Student: What is the starting design, and how does it sit on its target?

The target is a Brevibacterium metallophosphoesterase family protein, possibly just one domain: MSTRFFTSDLHLGHDFVARTRGFDSADEHDAAILDAWASTVGARDQVWVLGDLTMSDHRRAIEQIAKLPGTKHLIAGNHDACHPMHRRAHTRQREYFAAFESVQTMATMKIADQKVLLSHFPYTGDHAGTNDRYPHVRLRDEGYPLLCGHVHDEWAIQEAQFNVGVDVAEAFAPFAEPAIAAWLKERT

The binder is a 124-residue nanobody: QVQLVESGGGLVQAGDSLRVSCAGSGFTFDVYRMGWFRQAPGKEREFVASISTTGRPTYADSVRGRFTISRDNAESMMYLQMNSLKPEDTAVYYCAATLVGGPFEPDPEKYSYWGQGTQVTVSS

Here is the predicted structure of the unmutated complex.
Amino acid sequence: MSTRFFTSDLHLGHDFVARTRGFDSADEHDAAILDAWASTVGARDQVWVLGDLTMSDHRRAIEQIAKLPGTKHLIAGNHDACHPMHRRAHTRQREYFAAFESVQTMATMKIADQKVLLSHFPYTGDHAGTNDRYPHVRLRDEGYPLLCGHVHDEWAIQEAQFNVGVDVAEAFAPFAEPAIAAWLKERT
Amino acid sequence: QVQLVESGGGLVQAGDSLRVSCAGSGFTFDVYRMGWFRQAPGKEREFVASISTTGRPTYADSVRGRFTISRDNAESMMYLQMNSLKPEDTAVYYCAATLVGGPFEPDPEKYSYWGQGTQVTVSS
């Protein structure tokens, strides 16, 4: 039986982010992130990555993810070259298909018999500050539960928003659908 | 509905051991990180220990080496074995659960569900 997993904000190859997460180097950080995924996700599972794979070496990050288990789907974030907010995004989507079966800016799915939206950006909220950046790419809050990233460790759950970023995940591992389902049932 | 129920508290003498338990119901126990917090009169609630969904423990420095946290996912139970108790361990001990949190999650604000607490009193 296959399982859907959710993760976000990997920031592979980023020395500063690695240090804020308690690693001495980007190499140690990347190894821990990739190992957490490989230890958790089976070959027949799905992984929905809600963006921000890396801030710089996109080709390398895509190659690293391609080697990981599972069928992968990307919901692009602000640091992903393929996100339409970037002027050249239309020329940067094909390279992502080396690792991902789909590249989108949002998605919908059913979890625990509820319609759930996926986006890199929350309805409201941002990291390391009070301003909500990128208002033009945020989904309108019409009451649907949202899986998101972007806010890193600012919050894990806020109202109808569940942050699936590695900063709020146990051992940096992807969140399994049963955890999301438990949250959704709690809300009702 | 979600319930967390602590038991096993009591009055003991310094140096004694005590085991407190937490029974979970109304939710999928094995997808939650579980934690023990404590609150002494007039103080803030403080982190004691937590245990991951797969059984990896984390301890506050003040209890490391004396306390052991464990969980039984099949029975939806969490335990705290408290050895070499000191008067400063006197507090109400709370069971807590969260779906989220980093590898070490001492912040009580990150926990969604709480028990009513069980009193542990250690006399000198």

Tutor: It has no reliably predicted position on the target. Every structure and outcome here is computed, with nothing measured in a lab. Residues are numbered sequentially along each chain, without an antibody numbering scheme.

Student: Does the first candidate, p.Gly101Ala in CDR3, hold the target more tightly?

Tutor: Yes, far more tightly, by prediction. The nanobody now takes a definite position, with its Ala101 against target Glu170. Alanine adds a methyl group and restricts the backbone, which may steady the loop. This becomes the best design so far.

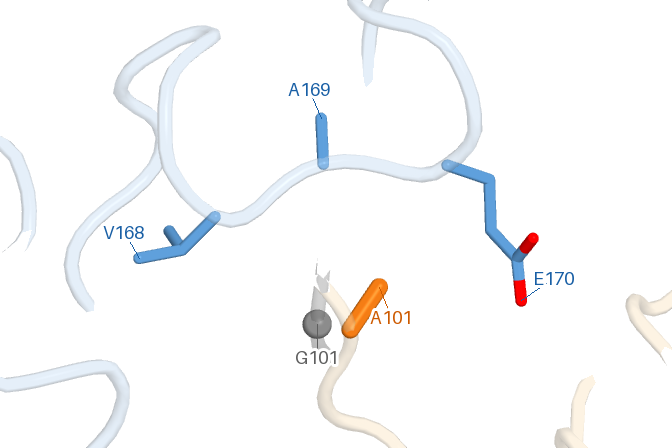
The p.Gly101Ala substitution beside target Val168, Ala169 and Glu170, with the old side chain gray, the new one orange and target residues blue. These views use one predicted model apiece and draw its polar contacts as dashes; only those that persist from model to model count as bonds in the text.

Student: Does p.Tyr32Trp, in CDR1, bind more tightly or more loosely than that?

Tutor: Much more loosely, the prediction says. Tyr32 rests against Ala182 and Glu186 on a target helix and hydrogen-bonds to Glu186. With tryptophan, the nanobody has no dependable placement. The larger ring, lacking the hydroxyl, probably cannot reproduce that fit, so tyrosine stays.

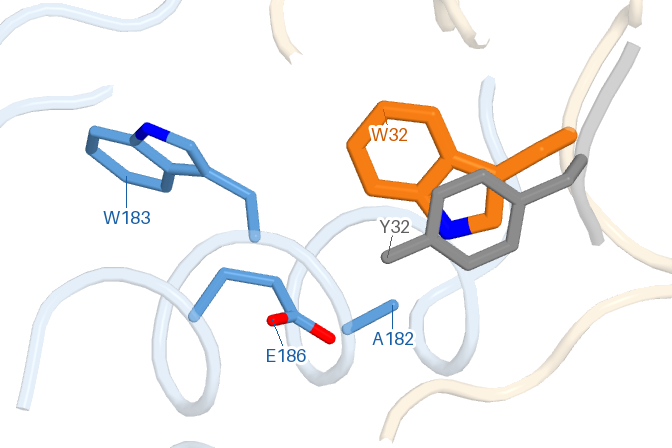
The p.Tyr32Trp substitution near target Ala182, Trp183 and Glu186.

Student: Does p.Arg33Phe, next door, compromise binding?

Tutor: No, it is a predicted improvement, and we keep it. Arg33 forms a salt bridge with target Glu170, whereas phenylalanine simply lies against it. Binder Ala101 eases away from that glutamate, but Ser52, Thr53 and Thr54 of CDR2 all gain hydrogen bonds to it. Removing arginine may free the carboxylate for these better partners.

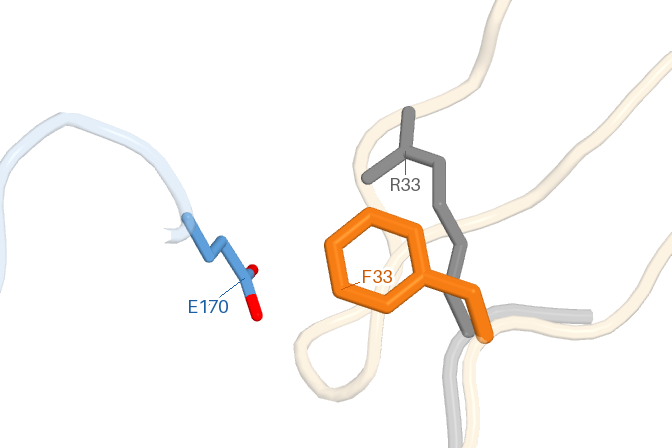
The p.Arg33Phe substitution beside target Glu170.

Student: Does p.Tyr113Trp, in CDR3, tend to improve or spoil binding?

Tutor: It is predicted to spoil it badly. Tryptophan keeps tyrosine's contact with target Glu186 and adds a hydrogen bond. However, binder Ser112 loses its own bond to Glu186, and binder Val100 loses its packing against target Ile157. The bulkier ring may displace the loop. Tyr113 remains.

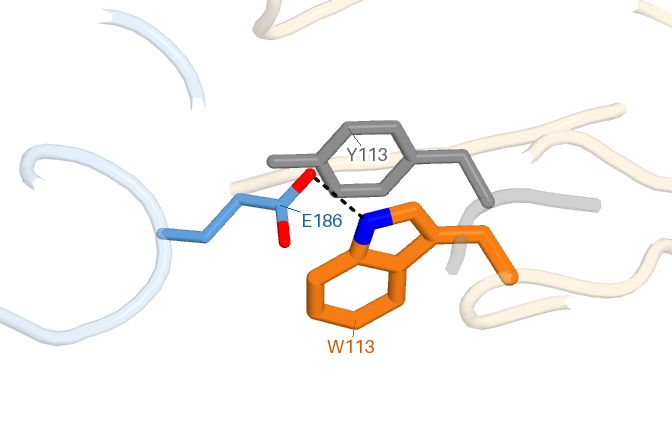
The p.Tyr113Trp substitution beside target Glu186.

Student: Is p.Thr58Asp, in CDR2, favourable or unfavourable?

Tutor: Neither; it looks neutral in the prediction. Neither side chain makes lasting contact with the target, so the new charge presumably has little to act on. The best design so far keeps threonine.

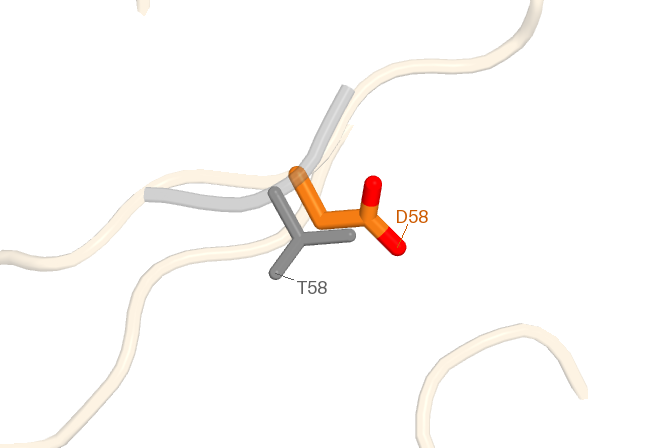
The p.Thr58Asp substitution, with no target residue close enough to draw.

Student: Does going back with p.Ala101Gly tighten the hold?

Tutor: No, the modelled grip loosens greatly. By now Ala101 only grazes target Val168, Ala169 and Glu170, and glycine has no persistent contact. Such a large effect from so light a touch suggests that alanine matters partly for loop shape. It stays.

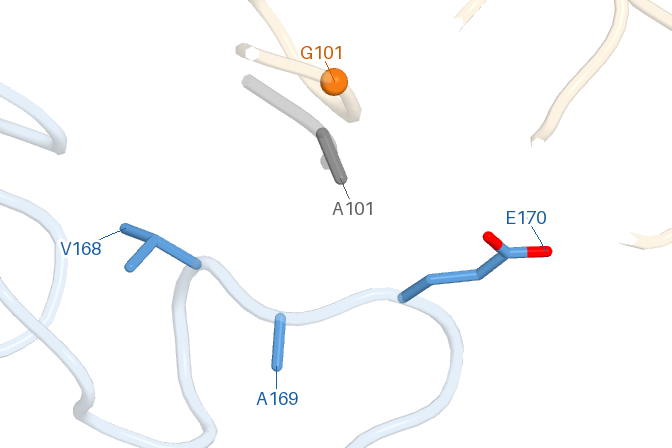
The p.Ala101Gly substitution near target Val168, Ala169 and Glu170.

Student: Is binding tighter or looser with p.Pro103Arg, also in CDR3?

Tutor: Tighter, as modelled. Proline makes no sustained contact, while arginine reaches Asp153 in a target loop, forming a salt bridge and a hydrogen bond to its backbone. A long, positive side chain seems well suited to this acidic patch. Arg103 joins Ala101 and Phe33 in the best design so far.

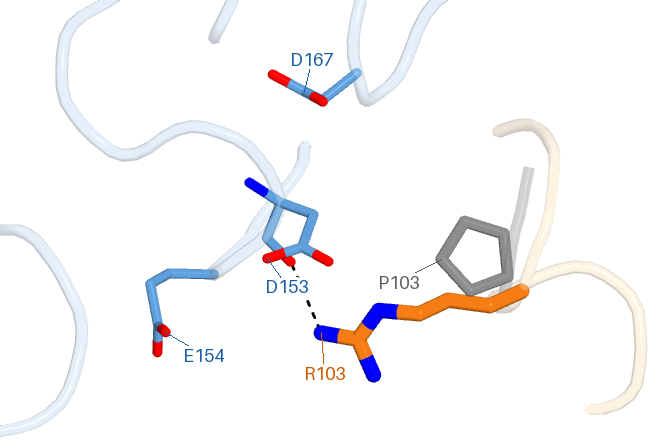
The p.Pro103Arg substitution near target Asp153, Glu154 and Asp167.

Student: Does p.Leu99Val, in the same loop, compromise binding?

Tutor: Yes, severely, according to the prediction. Leucine sits snugly against target Ala182 and Trp183. Valine, one carbon shorter, merely brushes these and nearby residues, probably leaving a hydrophobic space underfilled. Binder Arg103 also loses its backbone hydrogen bond to target Asp153, though it now lies against that residue. We keep leucine.

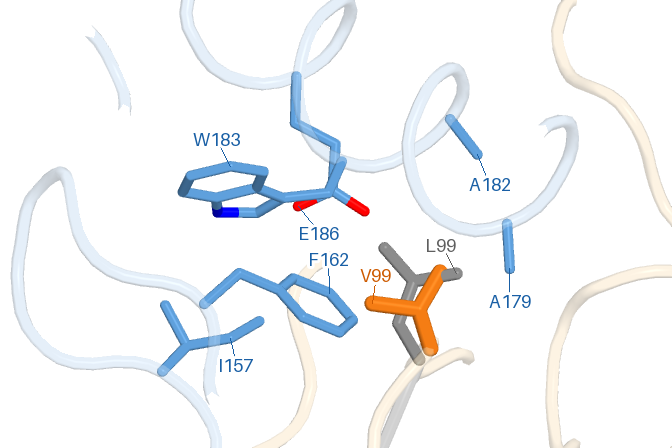
The p.Leu99Val substitution among target Ile157, Phe162, Ala179, Ala182, Trp183 and Glu186.

Student: Does p.Phe33Ile improve or spoil binding?

Tutor: It is expected to do neither. Isoleucine touches target Glu170 more lightly than phenylalanine, while binder Thr53 gains packing and a backbone hydrogen bond there. An aromatic ring thus seems dispensable, which fits the idea that the earlier gain came from removing arginine. Phe33 is retained.

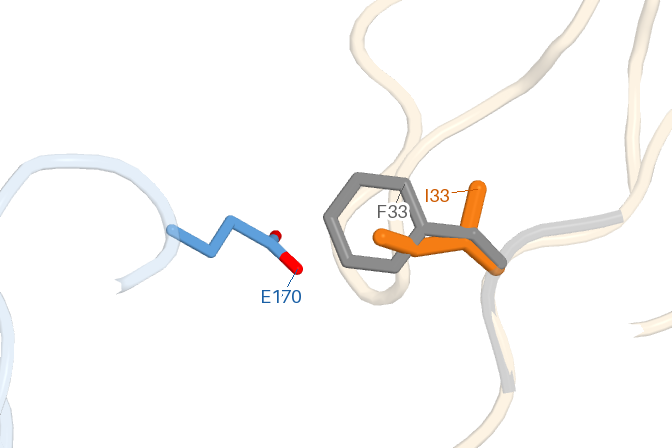
The p.Phe33Ile substitution beside target Glu170.

Student: Is p.Thr28Asp, in CDR1, favourable for binding?

Tutor: It comes out neutral in the prediction. Threonine has no regular target contact, and aspartate only skims target Pro178. The position appears too peripheral to matter much, and the substitution is not adopted.

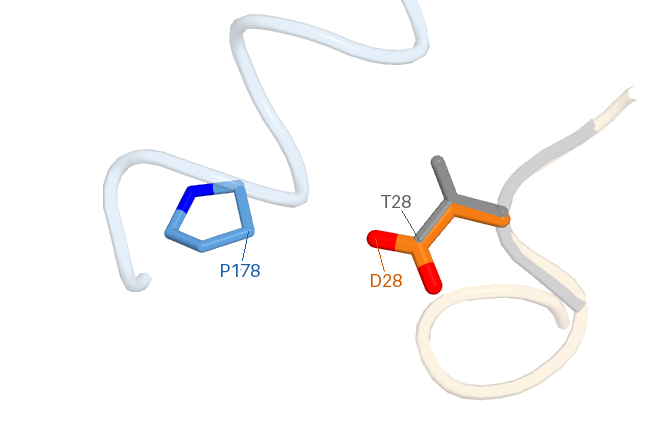
The p.Thr28Asp substitution near target Pro178.

Student: Does p.Thr54Ser, in CDR2, hold on more tightly?

Tutor: Seemingly not; its predicted grip stays similar. Both side chains carry a hydroxyl, and both residues hydrogen-bond to target Glu170, so threonine's methyl group apparently adds little. The best design so far is unchanged.

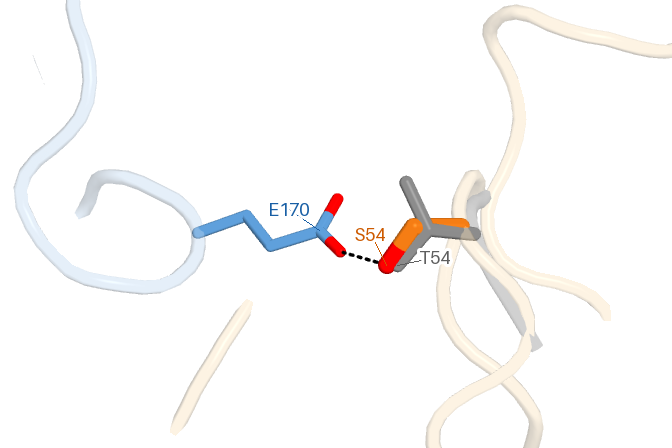
The p.Thr54Ser substitution beside target Glu170.

Student: Does p.Tyr32Ser bind more tightly or more loosely?

Tutor: Far more loosely, by prediction. Tyrosine's contacts with target Ala182 and Glu186 give way to no trustworthy placement at all. Serine has a hydroxyl but little reach. Together with the tryptophan result, this suggests the site needs both a ring of the proper size and the hydroxyl at its tip. Tyr32 stays.

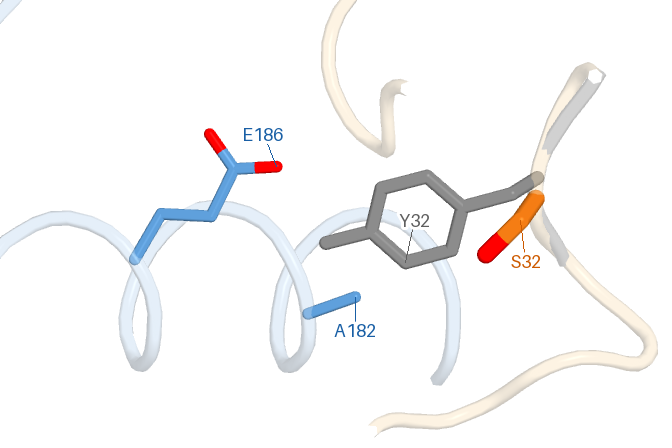
The p.Tyr32Ser variant laid onto the earlier design's pose, near target Ala182 and Glu186.

Student: Does p.Tyr113His compromise binding?

Tutor: Yes, predicted binding weakens, though less than with tryptophan. Histidine still lies against target Glu186 and adds a hydrogen bond, so the contacts do not explain the loss. Both replacements gain that bond yet fare worse, and we keep tyrosine.

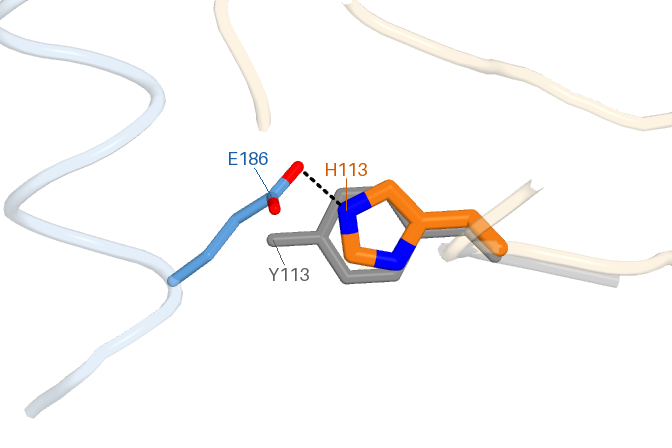
The p.Tyr113His substitution beside target Glu186.

Student: Does p.Phe104Trp, in CDR3, tend to help or harm binding?

Tutor: Neither, as computed. Phenylalanine rests on target Trp155 and Ala156; tryptophan keeps both contacts and extends to target Val168. There seems to be room for a larger ring but no benefit, so Phe104 remains.

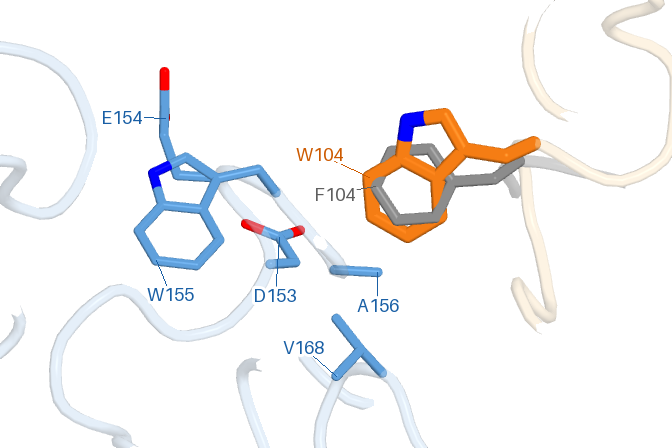
The p.Phe104Trp substitution near target Asp153, Glu154, Trp155, Ala156 and Val168.

Student: Is p.Thr53Ile, in CDR2, favourable or unfavourable?

Tutor: Strongly unfavourable in the prediction. Threonine hydrogen-bonds to target Glu170, whereas isoleucine manages only a backbone bond, and binder Thr54 comes to lie against the glutamate. The likely cost is a hydrocarbon replacing a hydroxyl beside a charged group. Thr53 is kept.

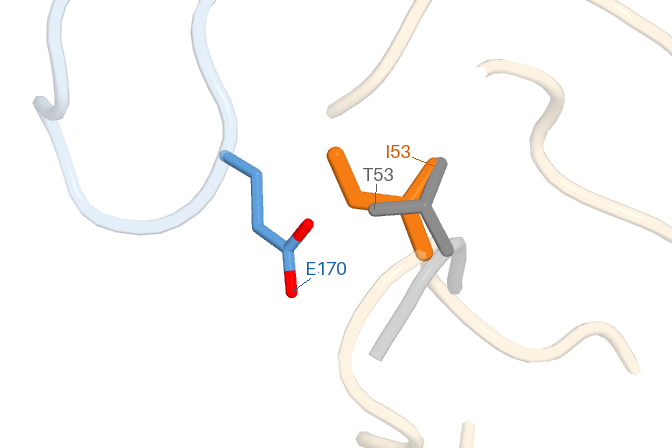
The p.Thr53Ile substitution beside target Glu170.

Student: Does p.Ala101Met give a tighter hold?

Tutor: No, the predicted grip loosens. Where alanine only grazes target Val168, Ala169 and Glu170, methionine presses on all three and on Phe175, and binder Arg103 gains packing against target Asp153. Added contact does not explain a loss; perhaps the long side chain crowds the loop. Alanine fares better than both glycine and methionine, and stays.

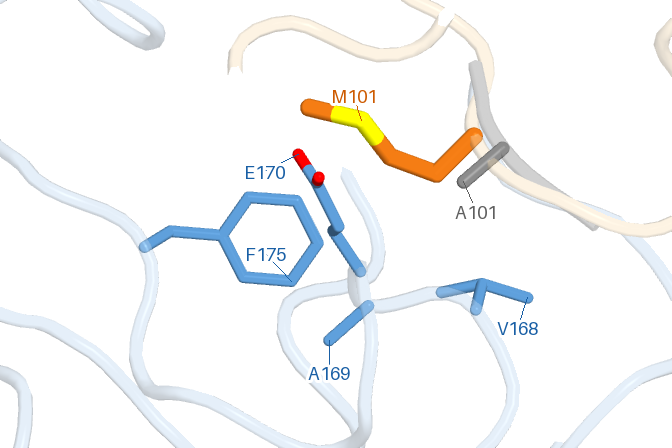
The p.Ala101Met substitution among target Val168, Ala169, Glu170 and Phe175.

Student: Is binding tighter or looser with p.Val100Phe, in CDR3?

Tutor: It is predicted to be much looser. Valine fits against target Ala156 and Ile157, and phenylalanine also reaches Phe162, Val168 and Phe175. Binder Thr53 gains a backbone hydrogen bond to target Glu170, while binder Ala101 bonds backbone to backbone with target Val168 and meets Ala169. But binder Leu99 loses its packing on target Ala182. The ring may lever the loop away from the helix, so valine stays.

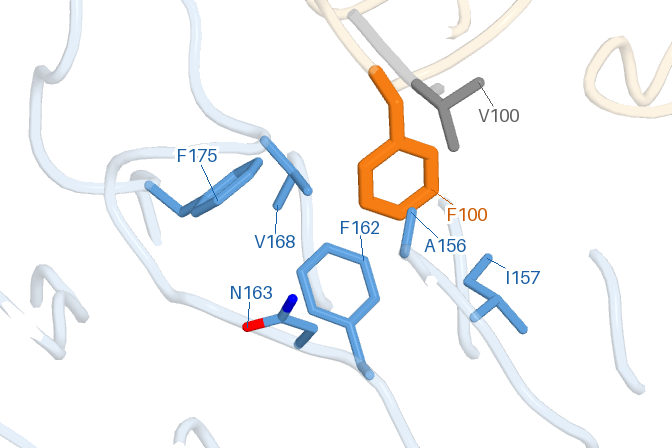
The p.Val100Phe substitution among target Ala156, Ile157, Phe162, Asn163, Val168 and Phe175.

Student: Which design is best overall?

Tutor: The one carrying p.Arg33Phe + p.Gly101Ala + p.Pro103Arg. It has a confidently modelled interface and is predicted to bind far better than the start.

Its sequence is: QVQLVESGGGLVQAGDSLRVSCAGSGFTFDVYFMGWFRQAPGKEREFVASISTTGRPTYADSVRGRFTISRDNAESMMYLQMNSLKPEDTAVYYCAATLVAGRFEPDPEKYSYWGQGTQVTVSS

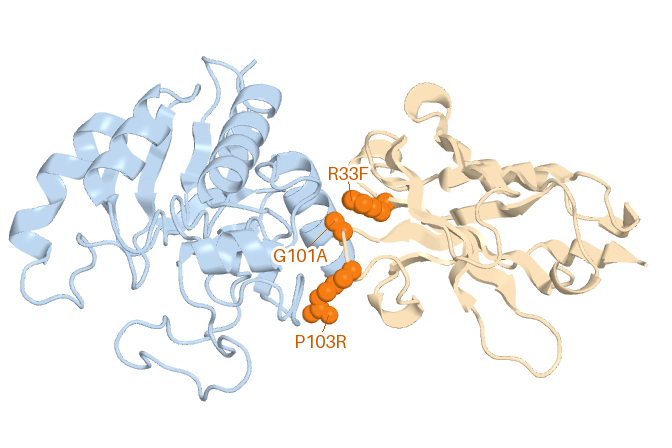
The whole final complex, with the target pale blue, the binder pale orange and the side chains that differ from the start as orange spheres.

Student: What does this target want from a binder?

Tutor: The predictions favour partners for three acidic target residues, with closely fitted hydrophobic packing between them. Glu170 takes hydrogen bonds from binder Ser52, Thr53 and Thr54, with phenylalanine or isoleucine alongside at 33. Asp153 pairs with binder Arg103. Glu186 is held by binder Tyr32, Ser112 and Tyr113.

For packing, binder Val31 covers target Pro178 and Ala179, and leucine at 99 meets Ala182 and Trp183. Valine at 100 fits target Ala156 and Ile157, and either phenylalanine or tryptophan at 104 covers Trp155 and Ala156. Binder position 101 does best with a small alanine, while aspartate at 28 or 58 makes little difference.

The predictions argue against replacing the tyrosines at 32 and 113, shortening Leu99, losing the hydroxyl at 53, restoring arginine at 33 or glycine at 101, and adding bulk at 100 or 101. On this surface, an extra contact or hydrogen bond is no guarantee of better predicted binding, especially when it comes at a neighbour's expense.